Mutating a minibinder against the ribosomal silencing factor RsfS

The surface this binder covered on RsfS, a ribosomal silencing factor from Gammaproteobacteria, ran across a beta sheet, the helices beside it and a loop at one edge. It offered aromatic and aliphatic side chains mixed with acidic ones and some exposed backbone. The binder, 92 residues long, met it mainly with its first two helices. All the structures and binding outcomes here are computed predictions, with no experimental measurements behind them.

Target sequence: MTKLLTAAELKDLALASIEELKAQDITVLDVRGKASFTDFMIVASGTSDRHLKAMSNQIHIDAKAAGNPPLSTEGEDTRNWILVDLGDVIVHLMRPEVREMYEIEKLWRIGGNMRTSNHSA

Starting binder: SDDEERRELLRSAANFLFSLVKLLIGKYEAFVREGASEDELRNVAFWMRQVVEFFIAGTDDEEIIESFMRRVRRALEELREFVRRVERERGQ

The predicted pose of the binder on its target:
């Protein structure tokens, strides 16, 4: 498949997908220059397993329509988080309980300060 | 029970963070096939270690930690075998 979006455009597409479905506590991390394997991380919370699955499905639909079908999706059967790999963007969709336990965005902030966007519903 | 629910959450976190390790292994494999620089490879390896350390630091259940580490060790052994195979194919 020919890649049609820049990393920043793909990040904005993924954000729009989950914002449409009212994702909570969205954090966007720019990891260019810090990680060799992707450009952006998105971490967001969902209120239920169905909410996480719906957001993952919306990302799949929108990314595929834009010519960037996801490379992989993990965790759909656990219902507590889903990981969607879009290549230049990796999206973490999590239940708040697991997210609070580990604070995954701290992992991705290693080695510097990054500005974050926090969208609360 | 609360203990049962908490352990289920810890198992979910273990599965999630192991899936993240698998994702990083896949990125490493892709870089090896592409002939990426040593710096790019070391960066992916650094992040794999950070994910593992992050899980261990945040988890207080030794059985869950040990199960997670068994999976990580197995996956890393498979990665080493993959790298050896690619290097043989290139005469390195």
């Amino acid at each position: 498949m020919t890649k049609l979006l820049t990393a920043a455009e793909l990040k904005d597409l993924a954000l729009a997908s989950i914002e449409e479905l009212k994702a909570q506590d969205i954090t966007v991390l720019d990891v260019r220059g810090k990680a060799s394997f992707t450009d952006f991380m998105i971490v967001a919370s969902g209120t239920s397993d169905r909410h996480l699955k719906a957001m993952s499905n919306q990302i799949h639909i929108d990314a595929k329509a834009a010519g960037n079908p996801p490379l992989s999706t993990e965790g759909e059967d656990t219902r507590n988080w889903i990981l969607v790999d879009l290549g230049d963007v990796i999206v973490h969709l999590m239940r708040p309980e697991v997210r609070e336990m580990y604070e995954i965005e701290k992992l991705w902030r290693i080695g510097g300060n990054m500005r974050t966007s926090n969208h609360s519903a | 029970s609360d203990d049962e629910e908490r352990r289920e959450l810890l198992r979910s976190a273990a599965n999630f963070l192991f899936s993240l390790v698998k994702l990083l292994i896949g990125k490493y494999e892709a870089f090896v096939r592409e002939g990426a620089s040593e710096d790019e490879l070391r960066n992916v390896a650094f992040w794999m270690r950070q994910v593992v350390e992050f899980f261990i630091a945040g988890t207080d259940d030794e059985e869950i930690i040990e199960s997670f580490m068994r999976r990580v060790r197995r996956a890393l052994e498979e990665l080493r075998e993959f790298v050896r195979r690619v290097e043989r194919e290139r005469g390195q």

Each trial was made on the best design so far and compared with it. Residues belong to the binder unless I assign them to the target.

Trial 1. My guess from the prediction is that L23→A weakened binding. L23, on helix 1, had rested against target L83, D85 and I90 on the sheet, and alanine reached only the first of these. K27 picked up hydrogen bonds to the backbone of target F37 and G87, but these apparently did not pay for the lost hydrophobic packing. Leucine stayed.

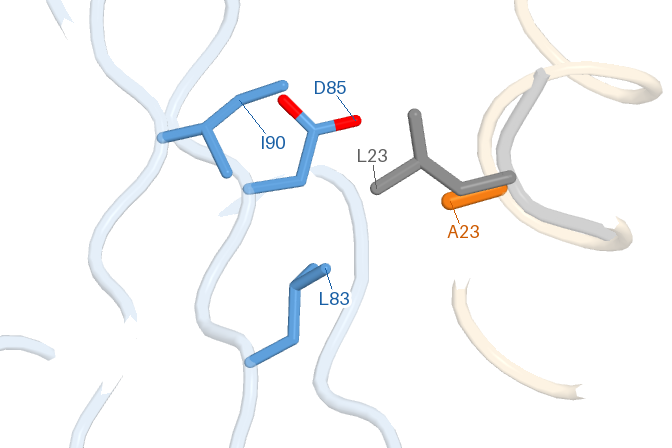
L23→A beside target L83, D85 and I90, with the old side chain in gray, the new one in orange and target residues in blue. Each close-up shows one of several predicted models, with close polar atoms joined by dashes; the discussion ignores those that don't recur across predictions.

Trial 2. The sequence containing E8→R was predicted to bind the target more tightly. The glutamate, early in helix 1, had made no lasting contact, and arginine only grazed target N80, so direct contacts explain little. A positive charge may simply have suited a target with many acidic residues. R8 was carried forward.

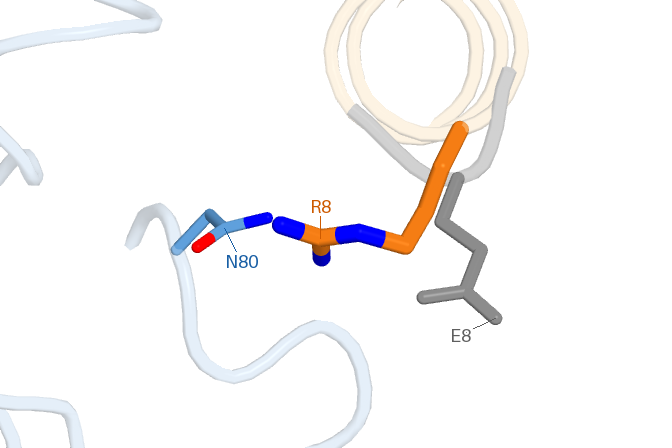
E8→R shown with target N80.

Trial 3. If I had to sum up the prediction for K27→F, it'd be much worse. K27, on helix 1, had lain against target F37 and formed a salt bridge with target D85. The variant could not be placed reliably on the target, so its contacts are unknown. I infer that a ring could not replace lysine's combination of a greasy stem and a charged tip. Lysine was retained.

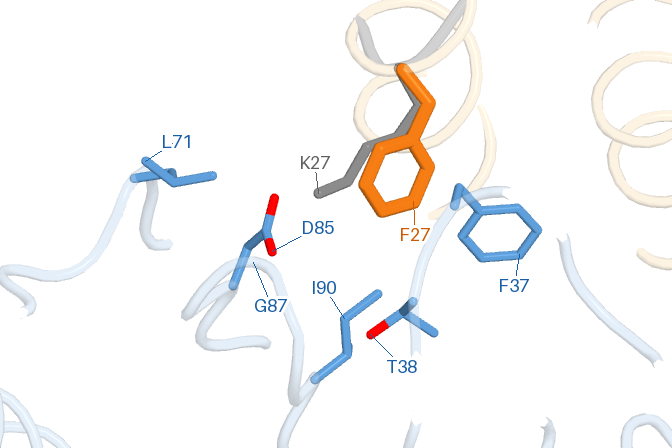
K27→F laid onto the earlier design's pose, near target F37, D85, G87 and I90.

Trial 4. Note re F16→G: it greatly improved predicted affinity. F16, in the middle of helix 1, had pressed on target W81, L83 and H92, whereas glycine only brushed the first two. Further along, K22 gained contact with target E74, and K27 gained hydrogen bonds to the backbone of target F37 and G87. Glycine usually costs helix stability, so the likely reading is that the ring had been propping the helix away from a better fit. G16 joined the best design so far.

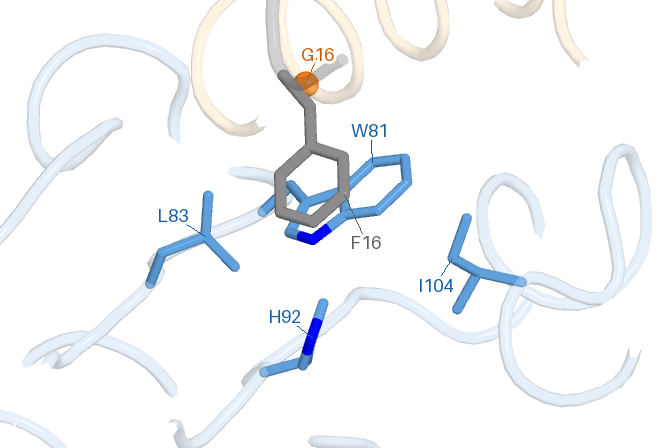
F16→G among target W81, L83, H92 and I104.

Trial 5. Going by the model, my guess is that L17→F/F46→W/V51→A/F54→H strengthened binding. On helix 1, F17 kept leucine's contacts with target W81 and Y102 and added target I104. On helix 2, H54 gave up that same isoleucine, stayed against target Y102 and L107, and hydrogen bonded to the tyrosine's backbone. W46 sat more firmly on target G111, while position 51 still only skimmed target L107.

Elsewhere, L9 and A13 gained target V98 and S19 gained target E74, while L10 loosened from target M101 and Y102 and S12 lost its hydrogen bond to target N80. F17 may have taken over hydrophobic work while H54 added a polar anchor, but no mutation was tested alone. All four were kept.

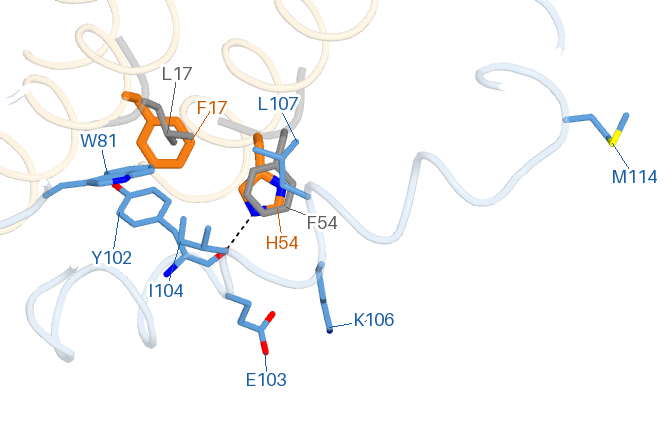
F54→H and L17→F with target W81, Y102, I104 and L107.

Trial 6. The sequence containing L9→I/A13→H/S19→L/K27→E was modelled as binding far more loosely. E27 lost lysine's salt bridge and both backbone hydrogen bonds, and it put a negative charge next to target D85. I9 left target E97, V98 and M101, while H13 and L19 kept their predecessors' partners. K22, L23 and V44 also lost contacts. Charge repulsion is my main suspect, though four helix 1 positions changed together. None was adopted.

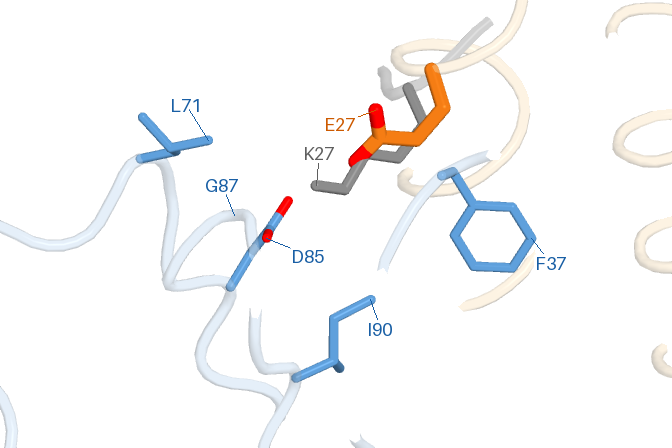
K27→E near target F37, D85 and G87.

Trial 7. In a word, the computed effect of D39→A was neutral. Neither side chain at this helix 2 position held a contact with the target, which probably explains why removing the charge mattered so little. D39 stayed.

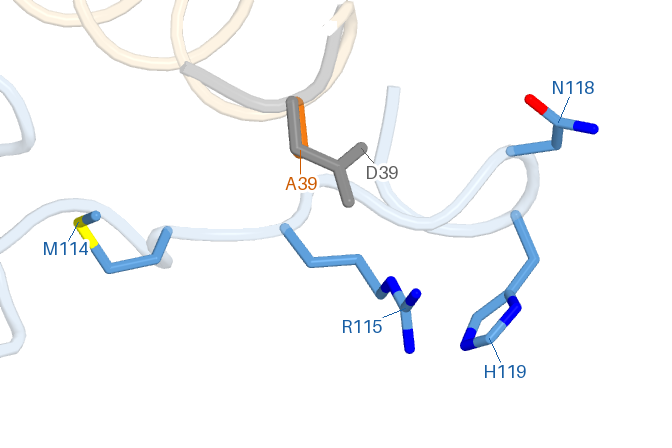
D39→A with target M114, R115, N118 and H119.

Trial 8. Note re A13→G/G16→D/K27→Y/N43→S: it sharply weakened expected affinity. Y27 hydrogen bonded to target D85 but lacked lysine's salt bridge and backbone bonds. On helix 2, N43 had bonded to the backbone of target K34 and S36 and to that serine's side chain, and the shorter S43 kept only the bond to the serine's backbone. D16 put a charge against target W81, and G13 lost most of alanine's packing on target V98 and Y102. Any of these could have hurt, and the set was dropped.

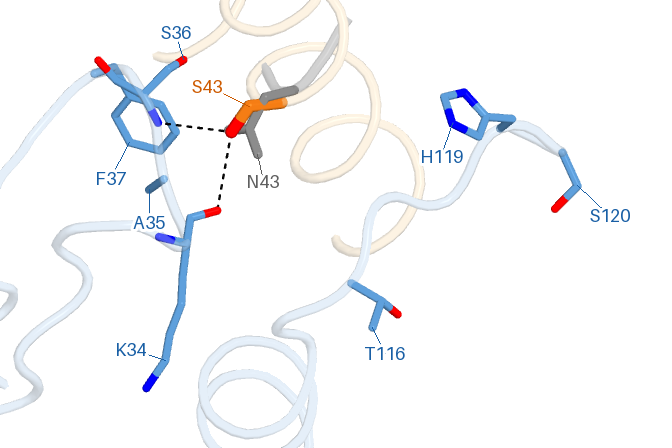
N43→S beside target K34, A35, S36 and F37.

Trial 9. My reading of the prediction is that F31→L left binding about unchanged. F31, late in helix 1, had covered target S36 and F37, while leucine hardly reached the serine. S12 regained its hydrogen bond to target N80. The ring's contacts seemed dispensable, but with no clear gain F31 remained.

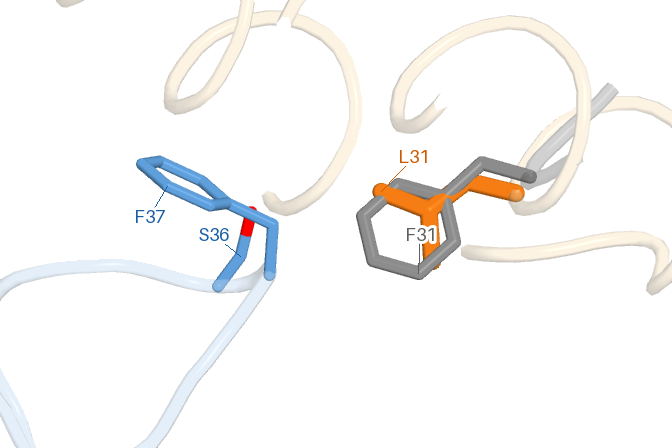
F31→L next to target S36 and F37.

Trial 10. The sequence containing R42→N bound with much the same predicted tightness. This helix 2 position had no persistent target partner before or after, so there was presumably little to lose or gain. The mutation was not kept.

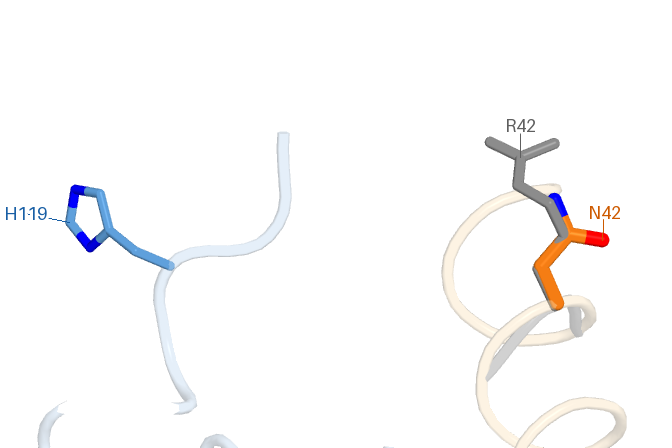
R42→N shown with target H119.

Trial 11. If I had to sum up N43→F as modelled, it'd be far worse. Asparagine's hydrogen bonds to target K34 and S36 vanished, and the ring lay against target M114 and R115 instead. E40 also let go of target S36, and V44 of target F37. Phenylalanine cannot make an amide's hydrogen bonds, and without them this stretch of helix 2 seems to have lost its hold on the target loop. N43 stayed.

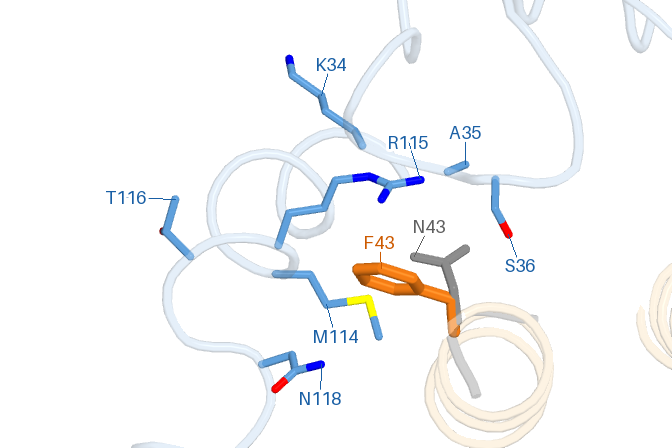
N43→F with target K34, A35, S36, M114 and R115.

Trial 12. Note re L9→Q/L10→Y/E40→K/F55→Y: it left computed affinity roughly as it was. Q9 kept target M101 but lost target E97 and V98, while Y10 leaned more fully on the methionine. Y55 still met target Y102. K40 preserved the hydrogen bond to target S36, which came from the binder's backbone and so could plausibly survive a charge reversal. Small gains and losses may have cancelled, and nothing was carried forward.

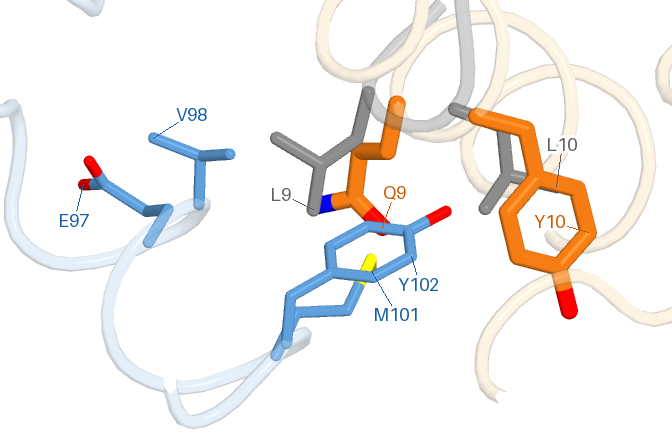
L9→Q and L10→Y facing target E97, V98, M101 and Y102.

Trial 13. My guess from the model is that G16→F weakened binding a great deal. The restored ring contacted target W81 and I104, but A13 lost target V98, L20 lost target W81 and K22 lost target E74. A new hydrogen bond from H54 to the backbone of target E103 evidently did not compensate. This mirrored trial 4, again suggesting that bulk here disturbed packing along helix 1. Glycine stayed.

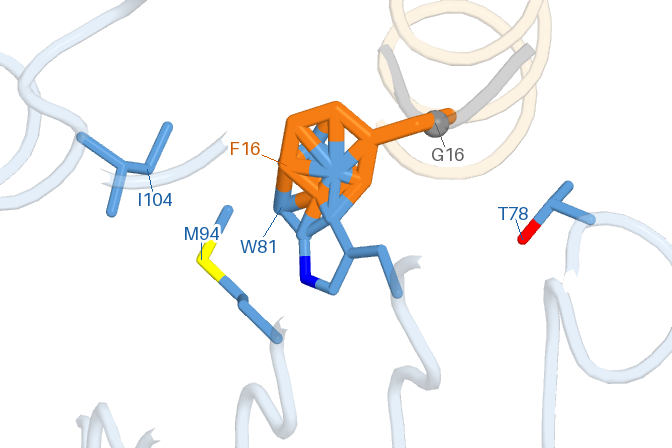
G16→F among target T78, W81, M94 and I104.

Trial 14. The sequence containing S12→G/A13→D/D39→S/V44→G was predicted to bind much more loosely. D13 placed a carboxylate against target V98 and Y102, where alanine's methyl had been. G44 lost valine's contact with target F37, and L9 slipped off target V98 and M101. Contacts at positions 12 and 39 stayed minimal or absent. A charge on a hydrophobic patch, lost packing and two more helical glycines are all plausible causes. The variant was discarded.

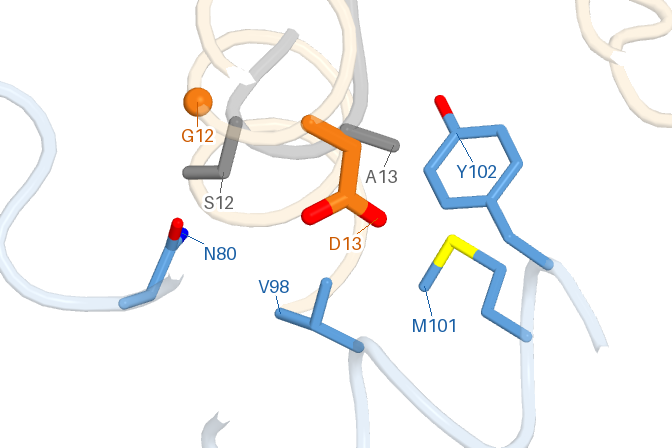
A13→D and S12→G near target N80, V98, M101 and Y102.

Trial 15. In a word, the prediction for L10→E/G16→M/R42→E/H54→W was worse. W54 kept the hydrogen bond to the backbone of target Y102 and lay against target K106 and L107, while E10 and E42 had little or no contact. M16 reached target T78, N80, W81 and V98, yet A13 lost that valine, and S19 and K22 lost target E74. That resembled the trouble with F16, although methionine was not tested alone. The best design so far stood.

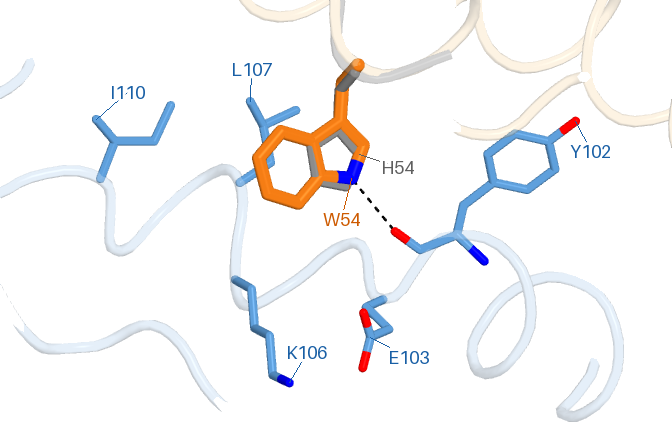
H54→W with target Y102, E103, K106 and L107.

Trial 16. Note re L9→V/G16→E/L23→I/F55→K: it severely weakened predicted affinity. No trustworthy bound arrangement emerged, so I can only reason from the old contacts. E16 would have brought size and charge near target W81 and L83, and K55 replaced a ring that had rested on target Y102. Valine and isoleucine also suit helices less well than leucine does. All four were dropped.

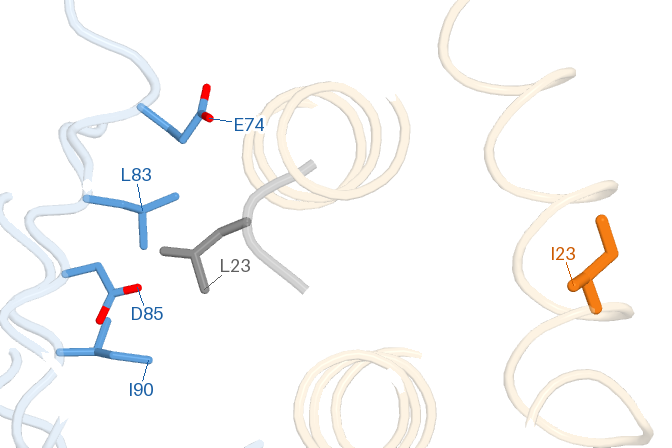
L23→I laid onto the earlier design's pose, near target E74, L83, D85 and I90.

Trial 17. My guess, on the computed result, is that A13→M/G16→F/Q50→M/E53→R weakened binding greatly. M13 added target N80 and W81 to alanine's contacts. F16 sat on target W81 and L83, and L20 lost exactly those partners. On helix 2, positions 50 and 53 remained marginal to the interface. Trial 13 suggests F16 alone could account for the drop, which leaves the other mutations unresolved. None was kept.

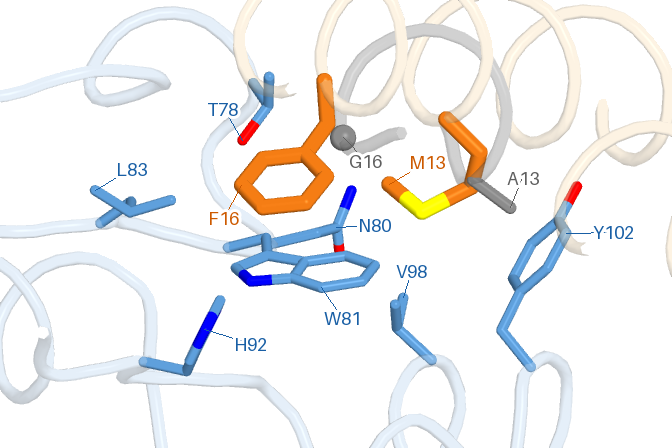
A13→M and G16→F with target N80, W81, L83, V98 and Y102.

Trial 18. The sequence containing L24→F was expected to bind about as tightly as before. This helix 1 residue kept target F37 and newly reached target W108, but W47 lost target L107 and L9 lost target V98. It looked like an even trade, and L24 stayed.

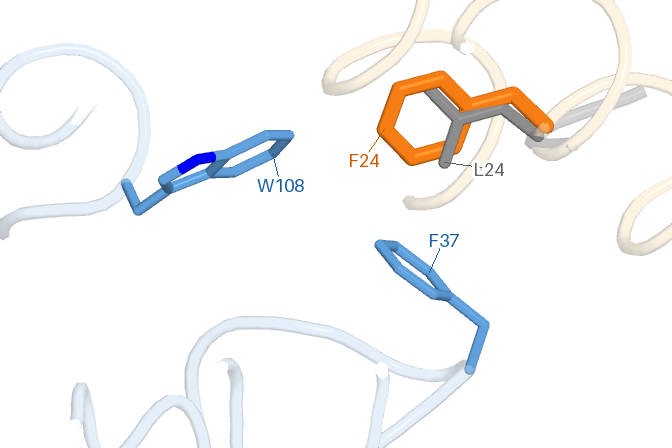
L24→F beside target F37 and W108.

Trial 19. If I had to sum up the modelled effect of S19→A in a word, it'd be neutral. Both side chains met target E74 from helix 1, which suggests the hydroxyl added little. Serine was retained.

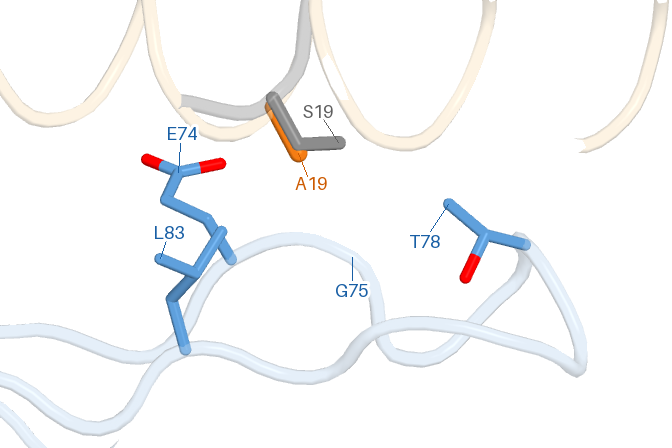
S19→A with target E74, G75, T78 and L83.

The best design overall was the one from trial 5, carrying E8→R/F16→G/L17→F/F46→W/V51→A/F54→H. It was predicted to bind far better than the start, and its interface was modelled with confidence.

Final binder: SDDEERRRLLRSAANGFFSLVKLLIGKYEAFVREGASEDELRNVAWWMRQAVEHFIAGTDDEEIIESFMRRVRRALEELREFVRRVERERGQ

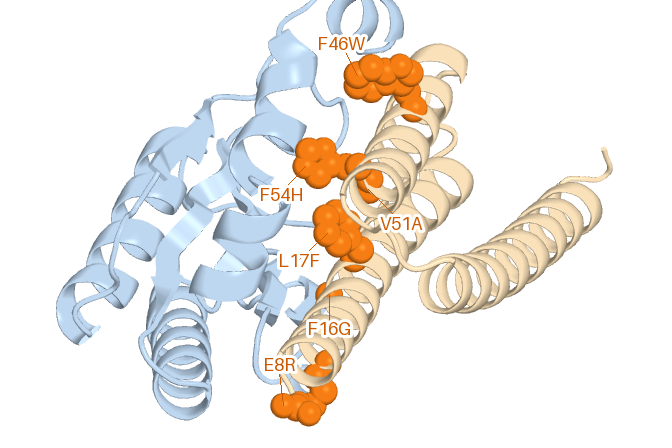
The final complex, with the target in pale blue, the binder in pale orange and side chains that differ from the start as orange spheres.

So what does RsfS want from a binder? The predictions favored two polar anchors. One was lysine at 27, pairing with target D85 and bonding to the backbone of target F37 and G87. The other was asparagine at 43, bonding to target K34 and S36. Alongside them they favored hydrophobic cover, with leucine at 23 on target L83 and I90. L20 on target W81, L83 and W108, and W47 spanning the target's loop and helix, also sat at the heart of the modelled interface, though neither was mutated.

Just as clearly, the predictions favored leaving room at position 16, opposite target W81, where glycine beat phenylalanine in both directions. They preferred arginine to glutamate at 8, and favored F17, W46, A51 and H54 as a group. Alanine looked the safest choice at 13, although its replacements always came with other mutations. Positions 19, 24, 31, 39 and 42 tolerated the single changes tried.

What the predictions disfavored was bulk at 16, trimming 23 to alanine and swapping either polar anchor for phenylalanine. With less certainty, since these came in combinations, they also argued against acidic residues at 13, 16 and 27.